# Mutating a minibinder against L-2-amino-thiazoline-4-carboxylic acid hydrolase

The target was bacterial L-2-amino-thiazoline-4-carboxylic acid hydrolase.

Target sequence: MQTGAAQKMKTLGRNELKEILIRNWMTHDAMWFFHCLQECGIEKTNKINKAAVRAMGIIEIKRIQKALGIDKVEAFEDFKLLSDATWDIVKGKFMRFSYSYPAKNILRGDFENCFAYEGIKQLGAIERYQCAIFERIYGWFDGMGIKYSVSPQVEGCMMHTDGKCFREFTFNFDK

Starting binder: NMTREEKEEALEEYQKIFMELNMEVAALKQKIAELAGSGSEELEKLKEQLEEVKEKMQKLVIKIFELLFDLMD

All structures and effects on binding were computed, and none was tested experimentally.

## Round 1

M19->T was evaluated for its effect on binding, and the prediction was neutral. Methionine in the binder's first helix had rested against target G124. The shorter threonine made no lasting contact, suggesting that this packing mattered little. The starting design remained the incumbent, the best so far.

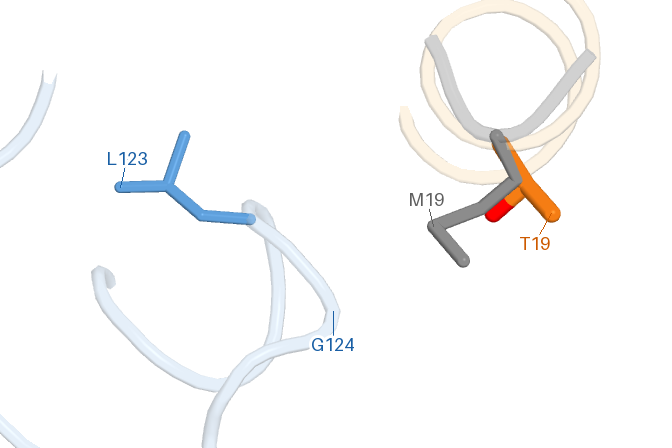
M19->T near target L123 and G124, with the old side chain gray, the new one orange and target residues blue. The close-ups each come from a single predicted structure, whose polar contacts are dashed; the text counts only contacts that most of the models share.

## Round 2

Next to the incumbent, the F65->R + M72->D + D73->Q variant was predicted to bind far worse. F65, in the binder's second helix, had nestled among target A30, M31, F115, G119 and L123; arginine kept only A30 and F115. In the binder's tail, D72 gave up target F115 but hydrogen-bonded to target N113, while Q73 lost the salt bridge to target R23. Placing a charge in a hydrophobic pocket was a plausible cause, though not isolated.

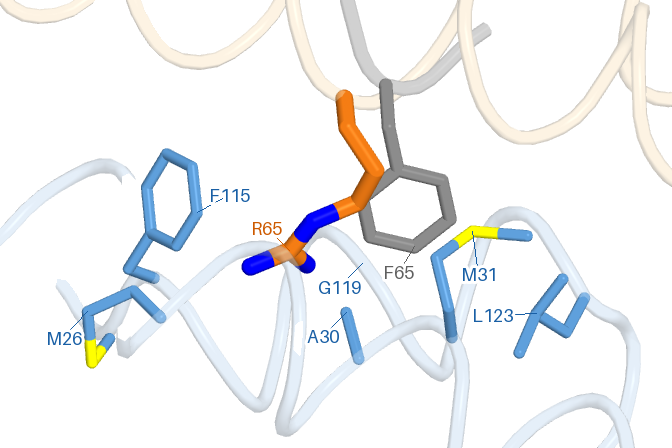
F65->R with target M26, A30, M31, F115, G119 and L123.

## Round 3

Once M72->L was introduced, the modeled interaction persisted essentially unaltered. Leucine lay against target F94 and F115 just as methionine had, so either hydrophobic side chain apparently suited these rings. The incumbent stayed.

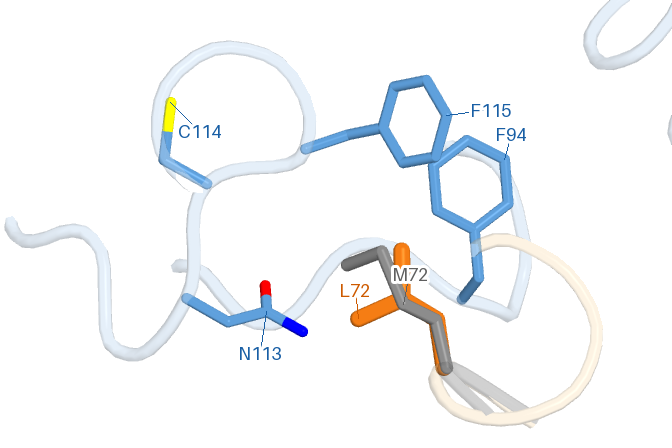
M72->L with target F94, N113, C114 and F115.

## Round 4

The takeaway for D73->E was that predicted binding held steady. The longer acid preserved the terminal salt bridge to target R23 and packed against it, but also approached the like-charged target E19. It was not retained.

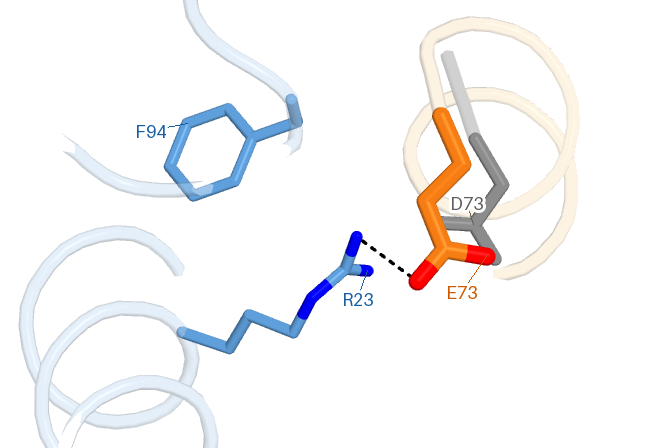
D73->E with target R23 and F94.

## Round 5

L11->I + L68->F + F69->M was evaluated, and the computed call was unfavorable. I11 only grazed target Q122, where leucine had packed. F68 left Q122 and gained target F115 and G119, while M69 lost target T27 and F94. The binder's unchanged F65 also lost target G119 and L123, so the larger ring at 68 may have crowded it.

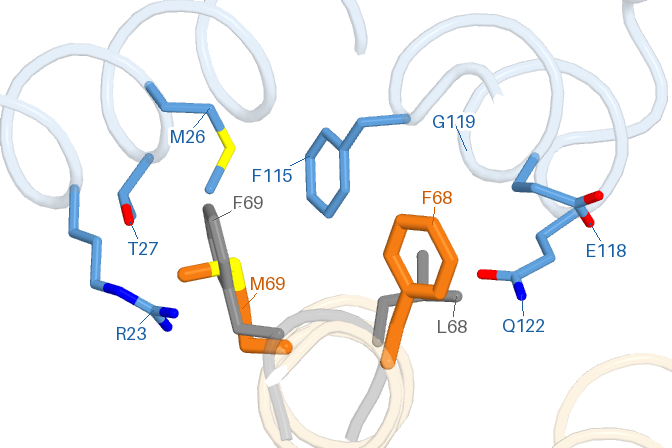
F69->M and L68->F with target R23, M26, T27, F115, E118, G119 and Q122.

## Round 6

Compared with the incumbent, N22->F + M57->P + I64->Y was expected to bind far worse. The original residues had lain by target Q38, F34 and Q122, respectively, but the variant could not be placed reliably on the target. A helix-disrupting proline or the added aromatic bulk could have been responsible.

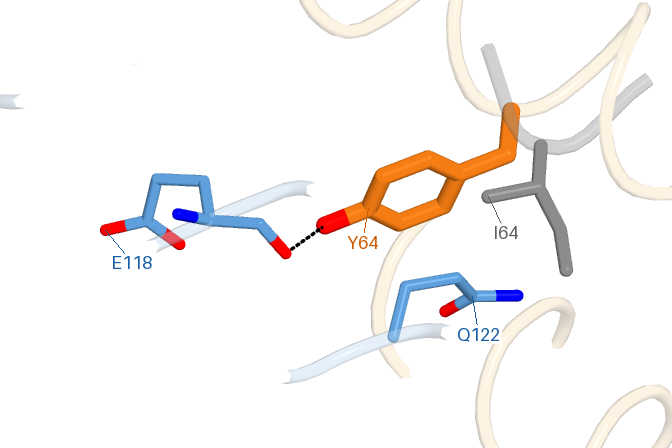
I64->Y with target E118 and Q122.

## Round 7

With L11->F + N22->A + F69->D in place, the predicted interaction weakened greatly. F11 still packed against target Q122, and A22 lost only a faint contact. D69 formed a salt bridge with target R23 but abandoned the ring's packing against target M26, T27, F94 and F115, probably the largest cost.

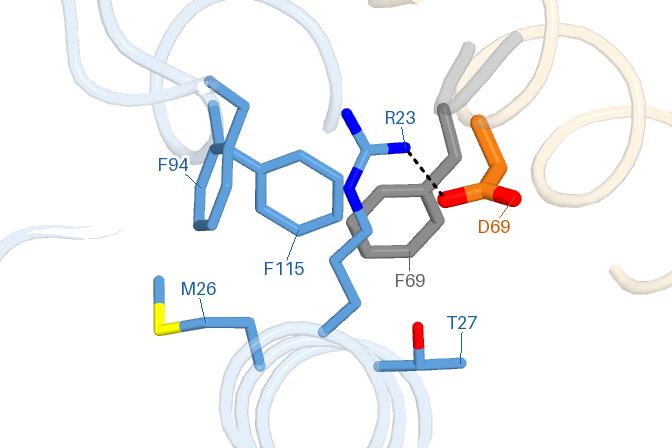
F69->D with target R23, M26, T27, F94 and F115.

## Round 8

For N22->S, modeled binding held steady. Asparagine in the first helix had merely brushed target Q38, and serine made no persistent contact, so there seemed little to lose. The incumbent was kept.

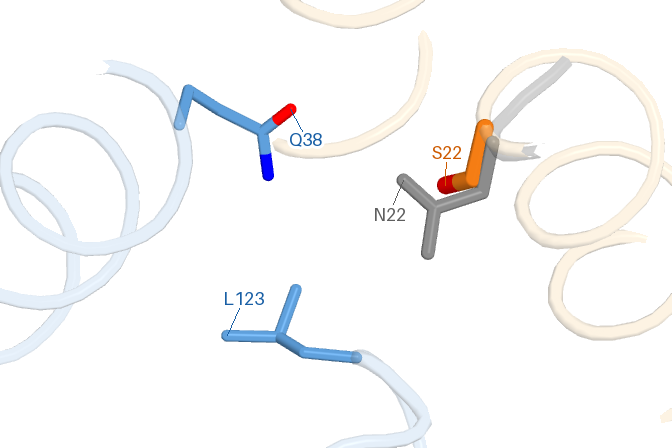
N22->S near target Q38 and L123.

## Round 9

F69->E was assessed alone, and the prediction was unfavorable. Glutamate paired with target R23 and still reached target M26 and F115, but lost T27 and F94. A salt bridge apparently could not replace the broad nonpolar face of phenylalanine, consistent with round 7.

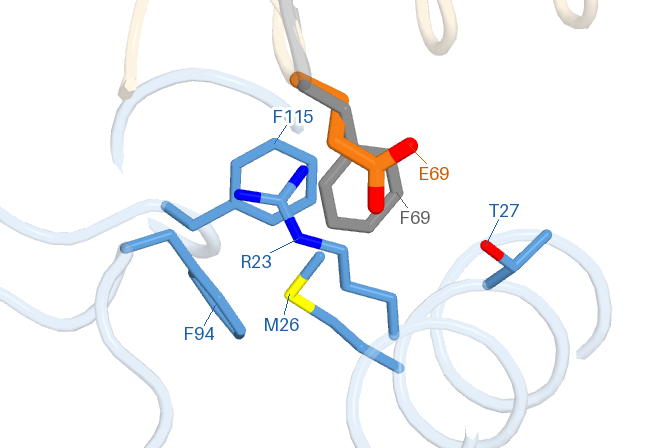
F69->E with target R23, M26, T27, F94 and F115.

## Round 10

Next to the incumbent, the D73->H variant was predicted to bind about equally well. Histidine gave up the salt bridge and only skimmed target R23, K93 and F94. That ion pair therefore looked dispensable, making it an unlikely explanation for round 2. Aspartate stayed.

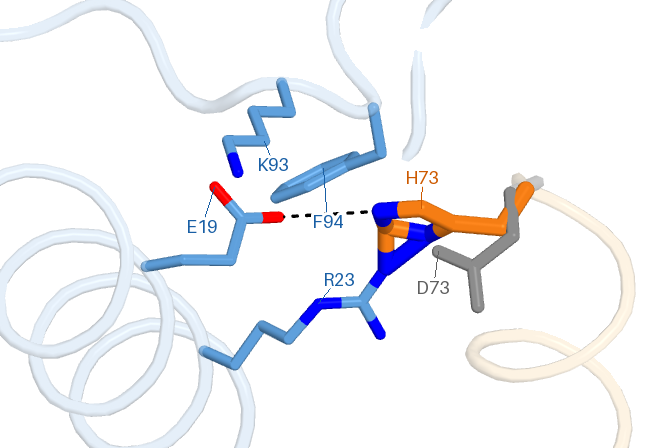
D73->H with target E19, R23, K93 and F94.

## Round 11

Once Q15->H was introduced, the predicted interaction strengthened. Glutamine in the first helix had simply packed against target Q122; histidine kept that contact and added a hydrogen bond to the Q122 backbone. Its rigid ring may have held a donor in position, although binder L68 lost touch with Q122. This variant became the incumbent.

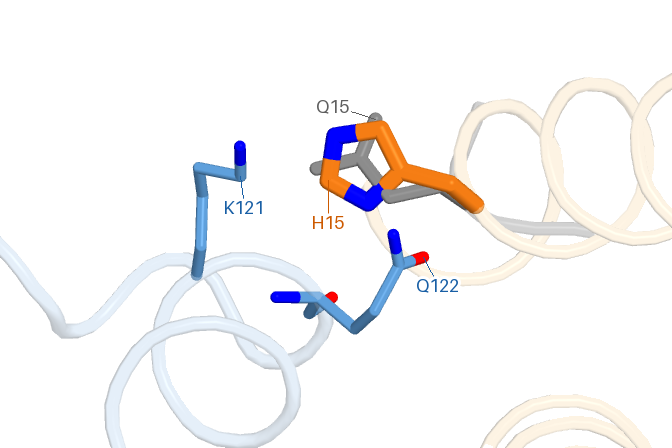
Q15->H with target K121 and Q122.

## Round 12

The takeaway for K54->F was that computed binding barely changed. Lysine in the second helix had hardly reached target E39, whereas phenylalanine packed against target F34, H35 and Q38. The contacts did not explain why this brought no gain, and lysine stayed.

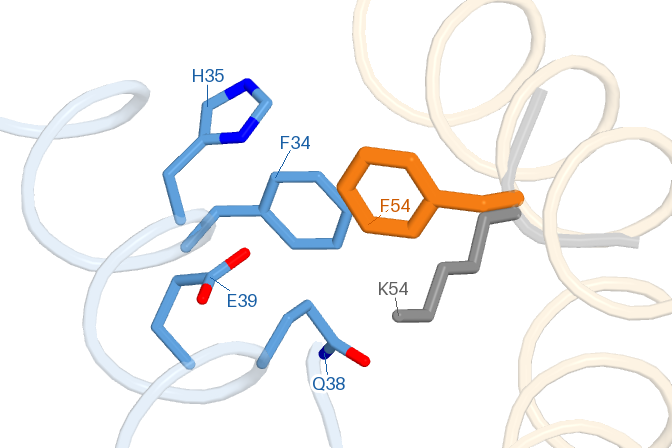
K54->F with target F34, H35, Q38 and E39.

## Round 13

M57->Q + Q58->R + K59->P was evaluated, and the predicted effect was favorable. Q57 traded packing against target F34 for a hydrogen bond to target Q38. R58 kept the contact with target H35, hydrogen-bonded to Q38 and formed a salt bridge with target E39. Position 59 had no lasting target contact before or after.

Elsewhere, binder H15 gained a hydrogen bond to the target Q122 side chain, and binder N22 one to the target L123 backbone. Better polar pairing probably helped, but no single mutation could be credited. All three entered the new incumbent.

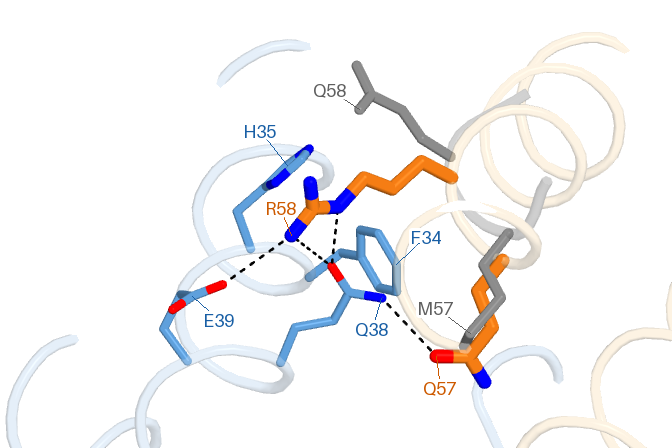
Q58->R and M57->Q with target F34, H35, Q38 and E39.

## Round 14

Against the new incumbent, the K54->D variant was predicted to bind worse. K54 now packed against target Q38 and hydrogen-bonded with it. Aspartate kept the packing and the bond from its own backbone, but lost the bond to the Q38 backbone. A short acid may also have been unwelcome near target E39, whereas uncharged phenylalanine had been tolerated in the earlier design.

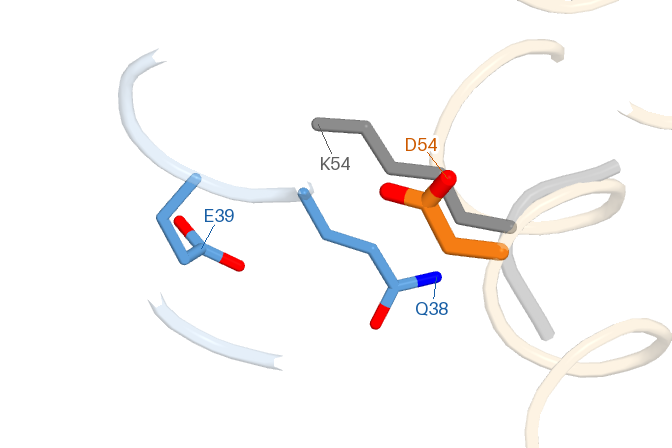
K54->D with target Q38 and E39.

## Round 15

After F18->M was introduced, the modeled interaction remained much the same. Phenylalanine in the first helix had touched target F34 and L123; methionine kept only L123, and binder H15 lost its bond to the target Q122 side chain. Neither lost contact seemed essential, and the incumbent stood.

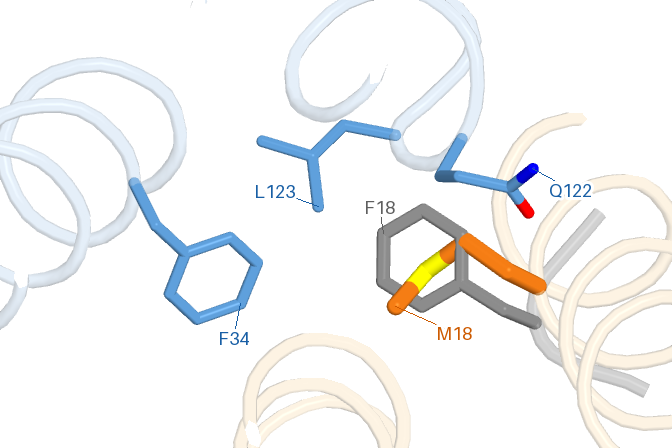
F18->M with target F34, Q122 and L123.

## Round 16

For F18->E + K29->F + F65->D, predicted binding deteriorated sharply, and no trustworthy complex emerged. K29 had only grazed target Q38, but both phenylalanines had covered hydrophobic surface, including target L123. Burying acids there would be costly, a likely though unproven explanation.

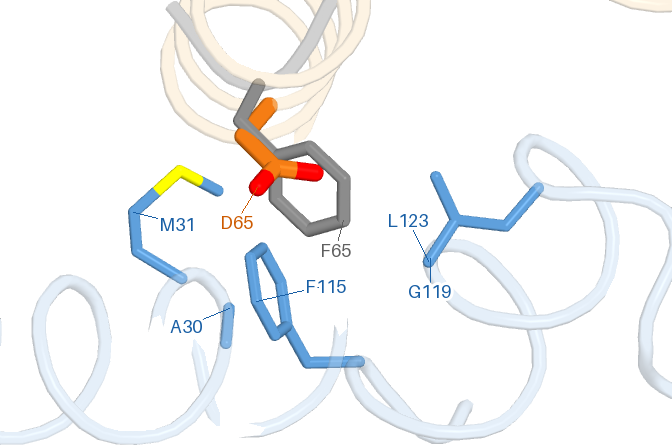
F65->D, with the variant laid onto the earlier design's pose, beside target A30, M31, F115, G119 and L123.

## Round 17

E41->P was evaluated, and the computed call was neutral. Neither residue made a sustained target contact. Proline may have been tolerated because it lay near the start of the second helix, where its missing amide hydrogen matters less. It was not carried forward.

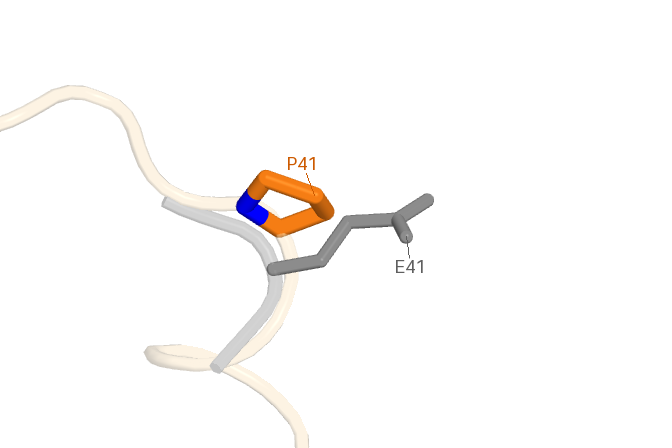
E41->P, with no target residue close enough to be drawn.

## Round 18

Next to the incumbent, E12->K + F18->M + Q30->A was predicted to bind about equally well. Binder positions 12 and 30 had no stable target contacts before or after. M18 again kept target L123 and lost F34, echoing round 15. The incumbent was unchanged.

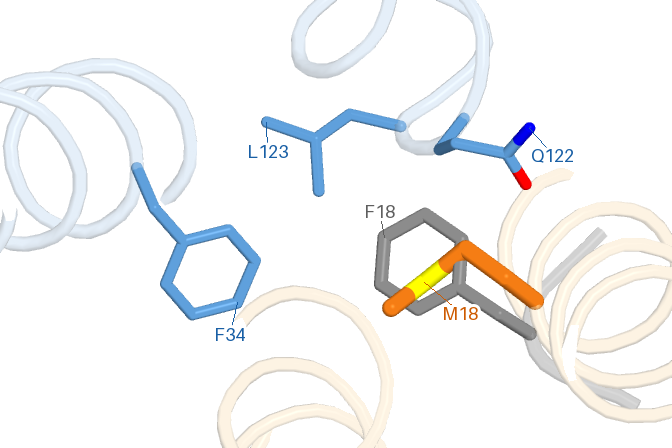
F18->M with target F34, Q122 and L123.

## What the predictions favored

The best design came from round 13 and carried Q15->H + M57->Q + Q58->R + K59->P. It had a confidently modeled interface and was predicted to bind better than the start.

Final binder: NMTREEKEEALEEYHKIFMELNMEVAALKQKIAELAGSGSEELEKLKEQLEEVKEKQRPLVIKIFELLFDLMD

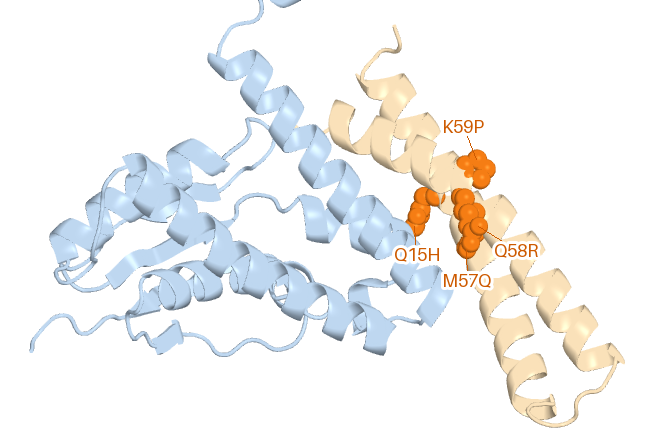
The final complex, with the target pale blue, the binder pale orange and side chains that differ from the start as orange spheres.

The predictions favored a hydrophobic center with polar partners around it. Binder F65 and F69, supported by V61 and L68, covered the surface around target M26, M31, F94, F115 and L123. Every variant that replaced either ring fared worse, although only position 69 was changed alone. Binder position 18 accepted phenylalanine or methionine, and 72 methionine or leucine.

Around that center, the models favored histidine at binder position 15 to bond with target Q122, and Q57 and R58, introduced together with P59, to engage target Q38 and E39. Binder positions 19, 22 and 73 tolerated the single mutations tried. The changes to avoid were acids at 54 or 69 and, on evidence from combined mutations, charges at 65.